# Side-chain swaps in a minibinder against a bacterial cupin domain

An exposed β-strand edge poses a mixed chemical problem: a binder has to satisfy its backbone hydrogen-bonding groups while accommodating the nonpolar and charged side chains around it. The site studied here, on a bacterial cupin type-2 domain-containing protein, offered such an edge flanked by loops.

Target sequence: MCRPAEDDEFASRENVRILESWNTETDRELSIARARLGPGDATESHYLEGITERYLVIQGTGMVRIGTLPPAEVGPGDVVFIPAGVVQQITNTGSEDLVFYCICTPAFEEDRYSGVTRPSQDESSDP

Starting 68-residue minibinder: GLTPAERYERIAEALLASGLPADLVVRPGGELLFFESRKGEIHEFESDEPVTAEELEEILAAIARAAQ

Modelled complex:
């Protein structure tokens, strides 16, 4: 049993707080991270090279934008399936924290992440 | 037949194989699916009920046509 410590949660360049739940050297098939966005916060628009991602929403409400597709509202219990290489962004549209698990196949690696500037309401520009 | 979960897996596999930009949201009682054809056309499937066998066939055919 793996139980991540809450004190290991960190702020990432995506304007999201991350707690890595499962990303090990011996299991490169899948990684799991918990993501948390405060009200009104949004991730950086980005894509993952060669990595398919799923968001499993646990708490709150959000708006997911994938490429040029229409935005989709998401809430607790929803699973968002995002193919590798597609630009993605999620915004907390609710009044409580938006909490979701990011499930990546294969396991997430930082060198697969590419940020993309979008014409949007994003506030943070930190890489 | 297939369970709804297995039908969503079939859809996800087809989307991955197609390489199309796509957004599949699976909800406790339904789904929302967008994908963009190679010609740039946006396709949408939305239901407040789990995907049926007939809907699966329709969606898979639409993905295949969109990827050509």
């Amino acid at each position: 049993m793996c139980r991540p410590a809450e004190d290991d949660e960190f702020a990432s360049r995506e304007n999201v707080r991350i707690l890595e739940s499962w990303n090990t050297e011996t299991d490169r098939e899948l990684s799991i991270a918990r993501a948390r966005l405060g009200p009104g916060d949004a991730t950086e628009s980005h894509y993952l090279e060669g990595i398919t991602e799923r968001y499993l929403v646990i708490q709150g409400t959000g708006m997911v934008r994938i490429g040029t597709l229409p935005p989709a509202e998401v809430g607790p219990g929803d699973v968002v399936f995002i193919p590798a290489g597609v630009v993605q962004q999620i915004t907390n549209t609710g009044s409580e924290d938006l909490v979701f698990y990011c499930i990546c196949t294969p396991a997430f690696e930082e060198d697969r992440y590419s940020g993309v500037t979008r014409p949007s309401q994003d506030e943070s520009s930190d890489p | 037949g297939l369970t709804p979960a297995e039908r969503y897996e079939r859809i996800a596999e087809a989307l991955l194989a197609s390489g199309l930009p796509a957004d599949l949201v699976v909800r406790p009682g339904g789904e929302l699916l967008f994908f963009e054809s190679r010609k740039g056309e946006i396709h949408e499937f939305e239901s407040d009920e789990p995907v049926t066998a007939e809907e699966l066939e329709e969606i898979l055919a639409a993905i295949a046509r969109a990827a050509q």

All structures and binding outcomes described here were computed, not measured.

In the starting design, binder strand 1 paired with the target, L24 forming backbone hydrogen bonding with target F81, and V26 with target V79. Binder helix 1 lay against target F81 and P83, while strands 2 and 3 met the target loop from T68 to P70. Each set of swaps was made in the binder, starting from the best design so far.

## L20I, L24W and E36Y

The design combining L20I, L24W and E36Y ranked far lower than the start and was dropped. Binder L24 had rested on target F81, E36 had hydrogen-bonded to target T68, and loop residue L20 had no consistent partner. The larger rings may have fitted poorly, but no reliable complex emerged to show this.

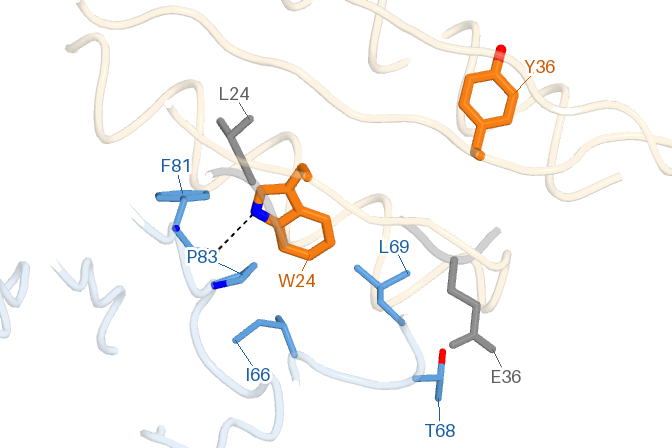
L24W and E36Y near target T68, L69 and F81, with old side chains gray, new ones orange and target residues blue. In every panel, a dashed line is a polar contact in that particular model; the description keeps to bonds found in a majority of the models.

## A12L, L16A and L24T

With A12L, L16A and L24T, predicted binding was far weaker, and the start was retained. All three original residues had touched target F81, with L16 also reaching target P83. Reshaping this nonpolar cluster may have spoiled its fit, although the variant could not be placed with confidence.

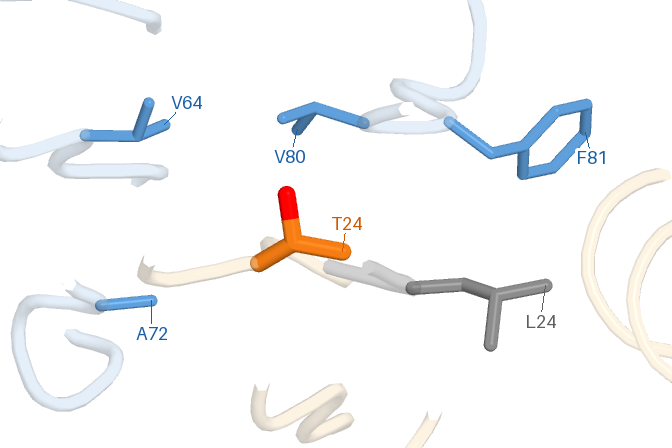
L24T, overlaid on the earlier design's pose, near target V80 and F81.

## D23F

The D23F design was predicted to bind far more tightly and became the best design so far. On strand 1, aspartate had contacted only target I66, whereas phenylalanine reached target I66, L69 and A72. Covering this nonpolar patch with a ring instead of a carboxylate probably outweighed the loss of packing between binder L32 and target A72.

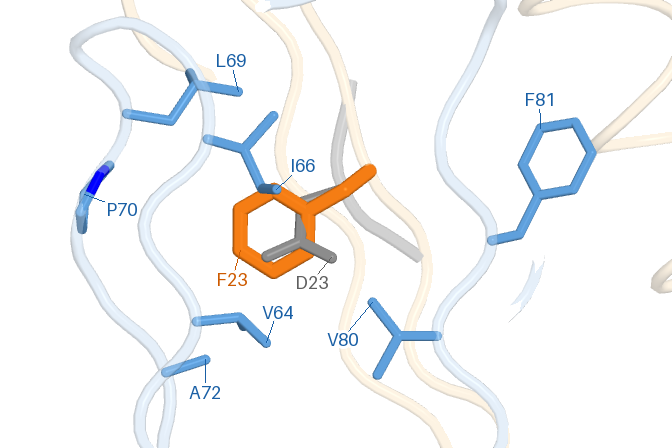
D23F beside target I66, L69 and A72.

## L32Y

Adding L32Y made the design rank far worse, so leucine stayed. This strand 2 residue had only grazed target A72, and tyrosine merely brushed target E73. Such marginal contacts did not explain the large drop.

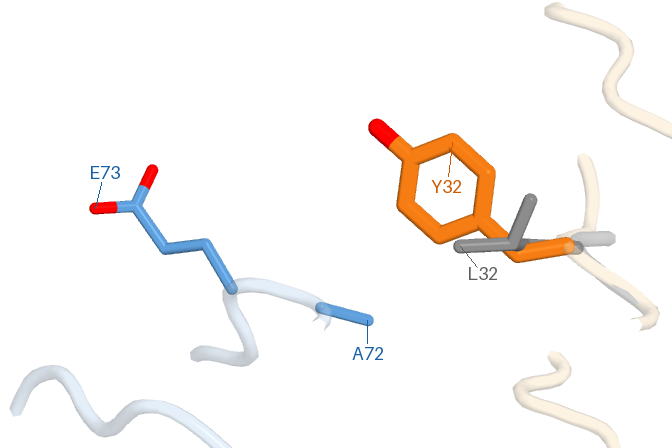
L32Y near target A72 and E73.

## F34A

F34A left the ranking about unchanged and was not adopted here. Phenylalanine on strand 2 had covered target L69 and P70, while alanine kept only L69. The ring apparently added little overall.

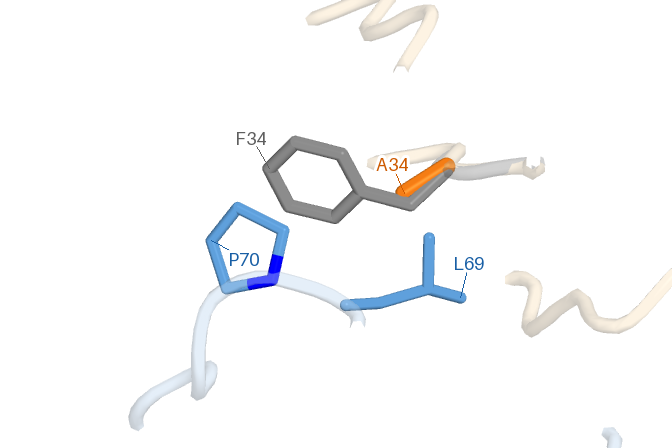
F34A beside target L69 and P70.

## L20I, F23Y and V25I

Together, L20I, F23Y and V25I ranked far lower than the D23F design. Binder Y23 kept the packing of F23 and added a hydrogen bond to the backbone of target P70. On the same strand, I25 held target D78 and V80 but lost V74, and position 20 still had no stable contact. Either the lost packing or the cost of burying a hydroxyl could have contributed.

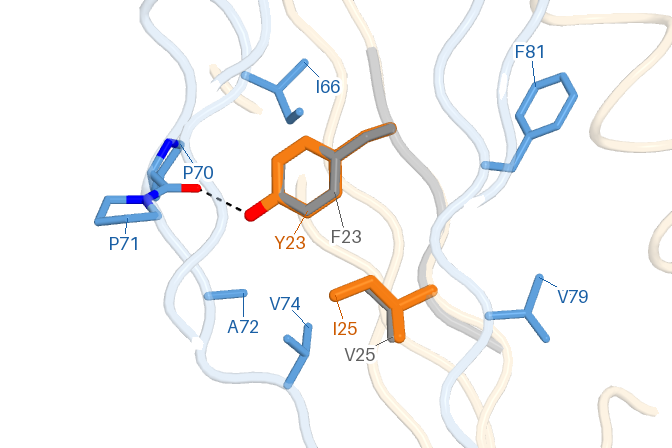
F23Y and V25I among target I66, P70, A72 and V74.

## F23Y, L24V and F35D

Predicted binding was far weaker with F23Y, L24V and F35D, and no trustworthy pose resulted. Binder F23 had covered the patch around target I66, L24 had met target F81, and F35 on strand 2 had scarcely reached target L69. The cause could not be assigned to any one swap, and none was kept.

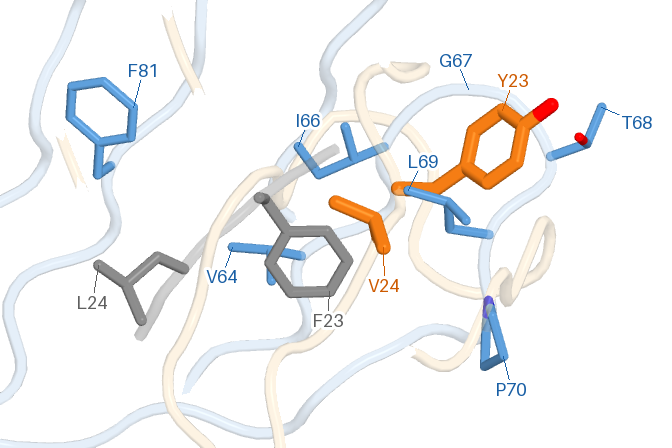
F23Y and L24V, overlaid on the earlier design's pose, near target I66, L69 and F81.

## L24F

L24F alone ranked far worse than the D23F design. Leucine had both paired with the backbone of target F81 and packed against that residue, but the variant had no dependable placement. Since phenylalanine is also nonpolar, size or shape was the likely problem.

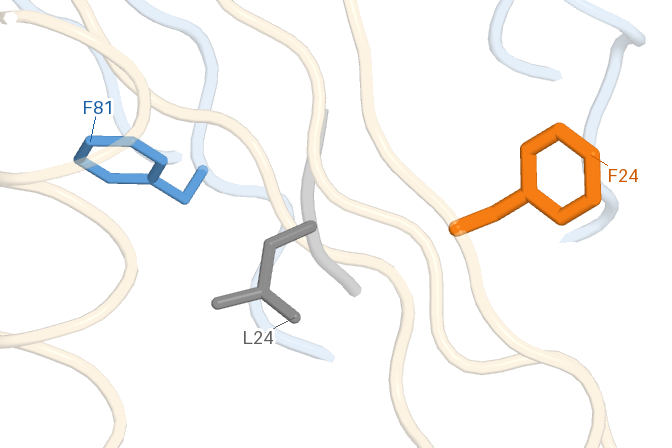
L24F, overlaid on the earlier design's pose, beside target F81.

## E36Q

The E36Q design was predicted to bind far more weakly and was set aside. Glutamate on strand 2 had hydrogen-bonded to target T68, whereas glutamine only skimmed target T68 and L69. Their similar lengths suggested that the carboxylate, a stronger hydrogen-bond acceptor than the amide, mattered here.

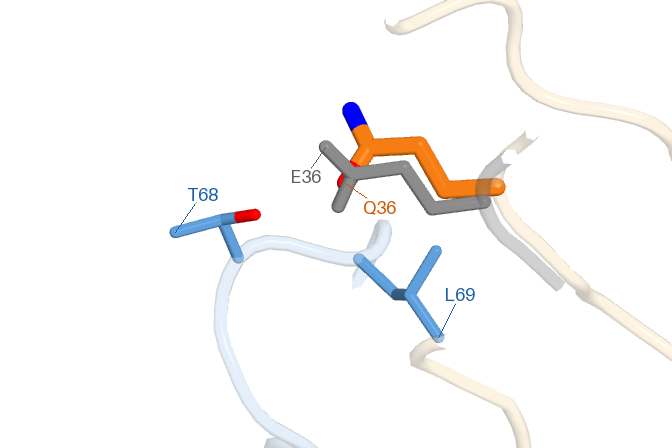
E36Q beside target T68 and L69.

## L24F, R27S and P28A

A design with L24F, R27S and P28A ranked far lower, leaving the D23F design ahead. Binder F24 retained the contacts with target F81 this time. R27 on strand 1 had formed a salt bridge with target D78 and a hydrogen bond to the backbone of target E73; the short serine only hydrogen-bonded to D78. Loop residue A28 lost proline's contact with target G77, and binder L15 came off target F81. Because L24F was already harmful alone, the cost of the other swaps remained unclear.

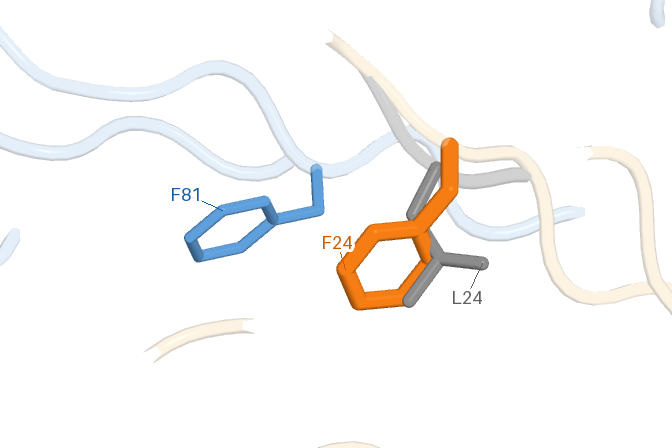
L24F beside target F81.

## L16E, F34A and V51I

Predicted binding was stronger with L16E, F34A and V51I, which joined D23F in the best design so far. On helix 1, E16 gave up leucine's packing against target F81, kept target P83, and hydrogen-bonded to target T52 and the backbone of A84. Binder A34 touched target L69 but no longer P70, which binder E44 now contacted. Loop position 51 had no regular partner before or after. The new hydrogen bonds offered a plausible explanation, since F34A had been neutral, but L16E was not tested alone.

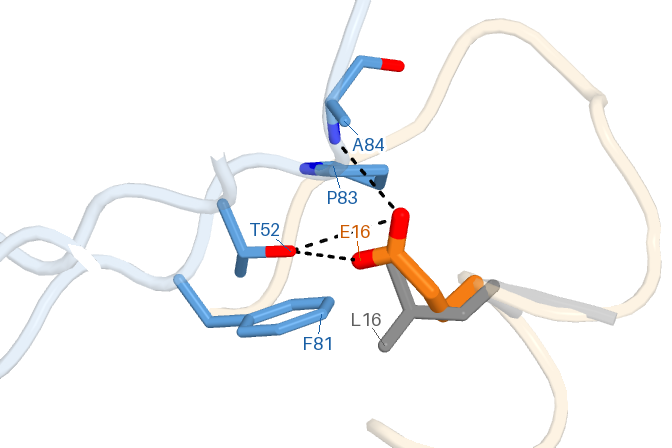
L16E among target T52, F81, P83 and A84.

## E16V, L24F and L32F

The swaps E16V, L24F and L32F ranked far worse than this updated design. Binder V16 touched target F81 but lost the hydrogen bonds and target P83. F24 kept leucine's contacts, F32 settled against target A72, and F23 gained target V64. The extra packing apparently could not offset the polar losses, the unfavorable L24F swap, or both.

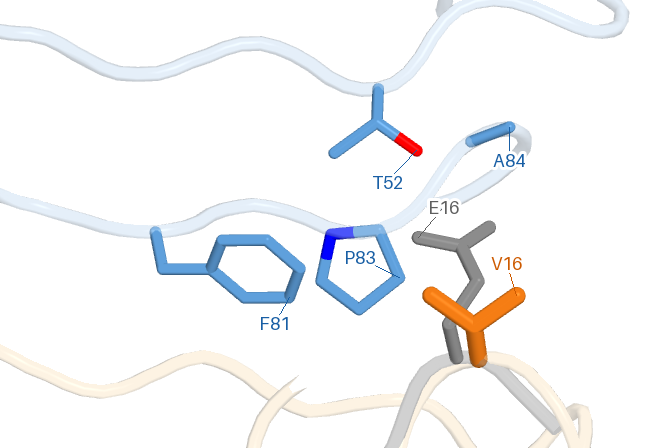
E16V among target T52, F81, P83 and A84.

## E16H, L20N and R27I

With E16H, L20N and R27I, the design was predicted to bind far more weakly and was discarded. The swaps replaced the glutamate bonded to target T52 and A84, a leucine grazing target V86, and the arginine paired with target D78. Isoleucine cannot form that salt bridge, but an uncertain pose left the cause unresolved.

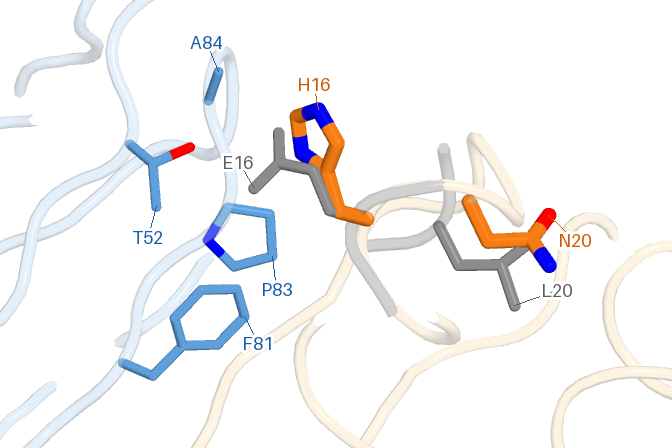
E16H and L20N, overlaid on the earlier design's pose, near target T52, P83 and A84.

## A12E, L15M and V25T

Combining A12E, L15M and V25T gave a design that ranked far lower and was not kept. Binder A12 and L15 on helix 1 had lain against target F81, and V25 against target V74, D78 and V80. Adding a charge and a hydroxyl to these largely nonpolar contacts may have been costly, though no clear binding mode was obtained.

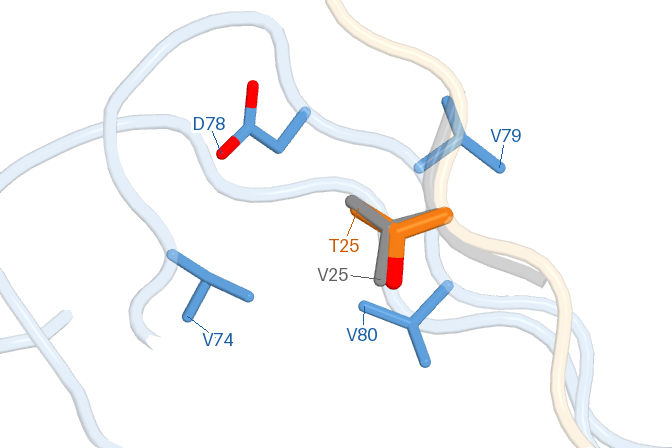
V25T near target V74, D78 and V80.

## L20Y, F23P and A34M

Predicted binding became far weaker with L20Y, F23P and A34M, so the best design so far stood. Binder L20 had brushed target V86, A34 had touched target L69, and F23 had covered target I66, L69 and A72. Proline lacks the aromatic ring and tends to disrupt strands, but without a reliable pose this was only one possible cause.

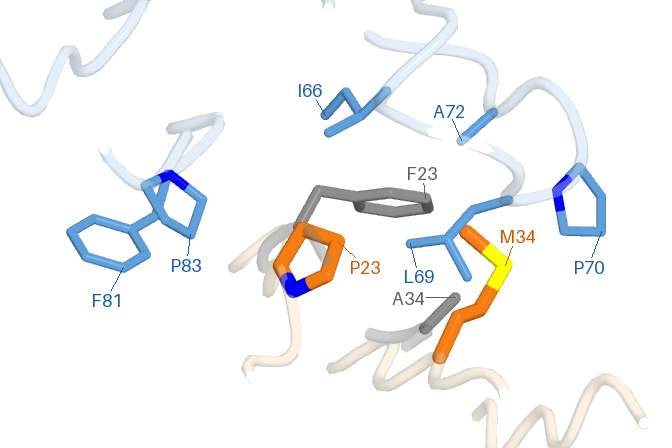
F23P and A34M near target I66, L69, P70 and A72.

## E58R

The E58R design ranked about level with the best design so far and was not carried forward. Neither side chain at this helix 2 position engaged the target consistently, which probably explained why reversing the charge mattered little.

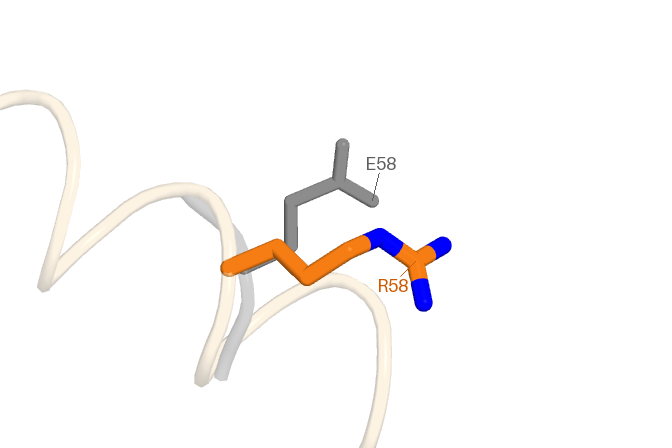
E58R, with no target residue close enough to be drawn.

## E36D

E36D ranked far worse, and glutamate was retained. Binder E36 had hydrogen-bonded to target T68, while the aspartate variant could not be positioned reliably. Aspartate keeps the charge but is one methylene shorter, suggesting that reach also mattered.

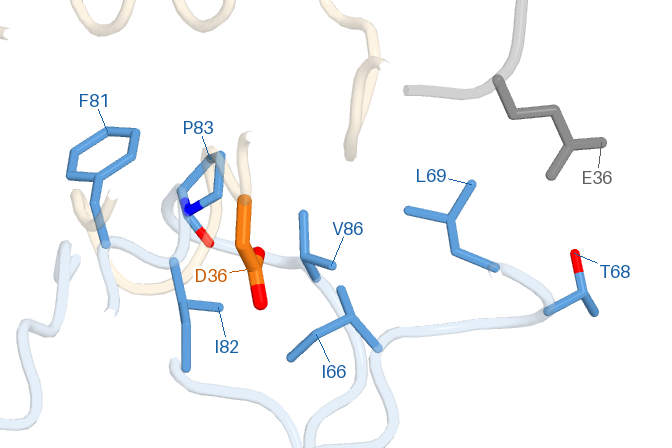
E36D, overlaid on the earlier design's pose, with target I66, T68 and L69.

## The design carrying L16E, D23F, F34A and V51I

The best design overall carried L16E, D23F, F34A and V51I. It ranked far higher than the start, and its interface was predicted with confidence.

Final sequence: GLTPAERYERIAEALEASGLPAFLVVRPGGELLAFESRKGEIHEFESDEPITAEELEEILAAIARAAQ

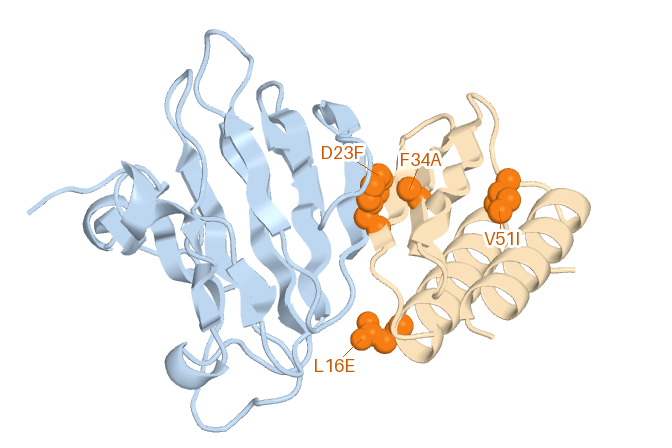
The final complex, with the target pale blue, the binder pale orange and side chains that differ from the start as orange spheres.

The predictions favored a binder strand paired through L24 and V26 with target F81 and V79, with phenylalanine at position 23 covering target I66, L69 and A72. Single swaps also supported leucine at binder positions 24 and 32, and a full-length glutamate at 36 reaching target T68. Alanine sufficed at binder position 34.

Less directly, combined swaps favored binder E16 hydrogen-bonding to target T52 and A84, R27 pairing with target D78, and nonpolar A12, L15 and V25 against target F81, V80 and V74. The clearest changes to avoid in the binder, by these predictions, were an aromatic ring at 24, tyrosine at 32, and a shorter or neutral side chain at 36.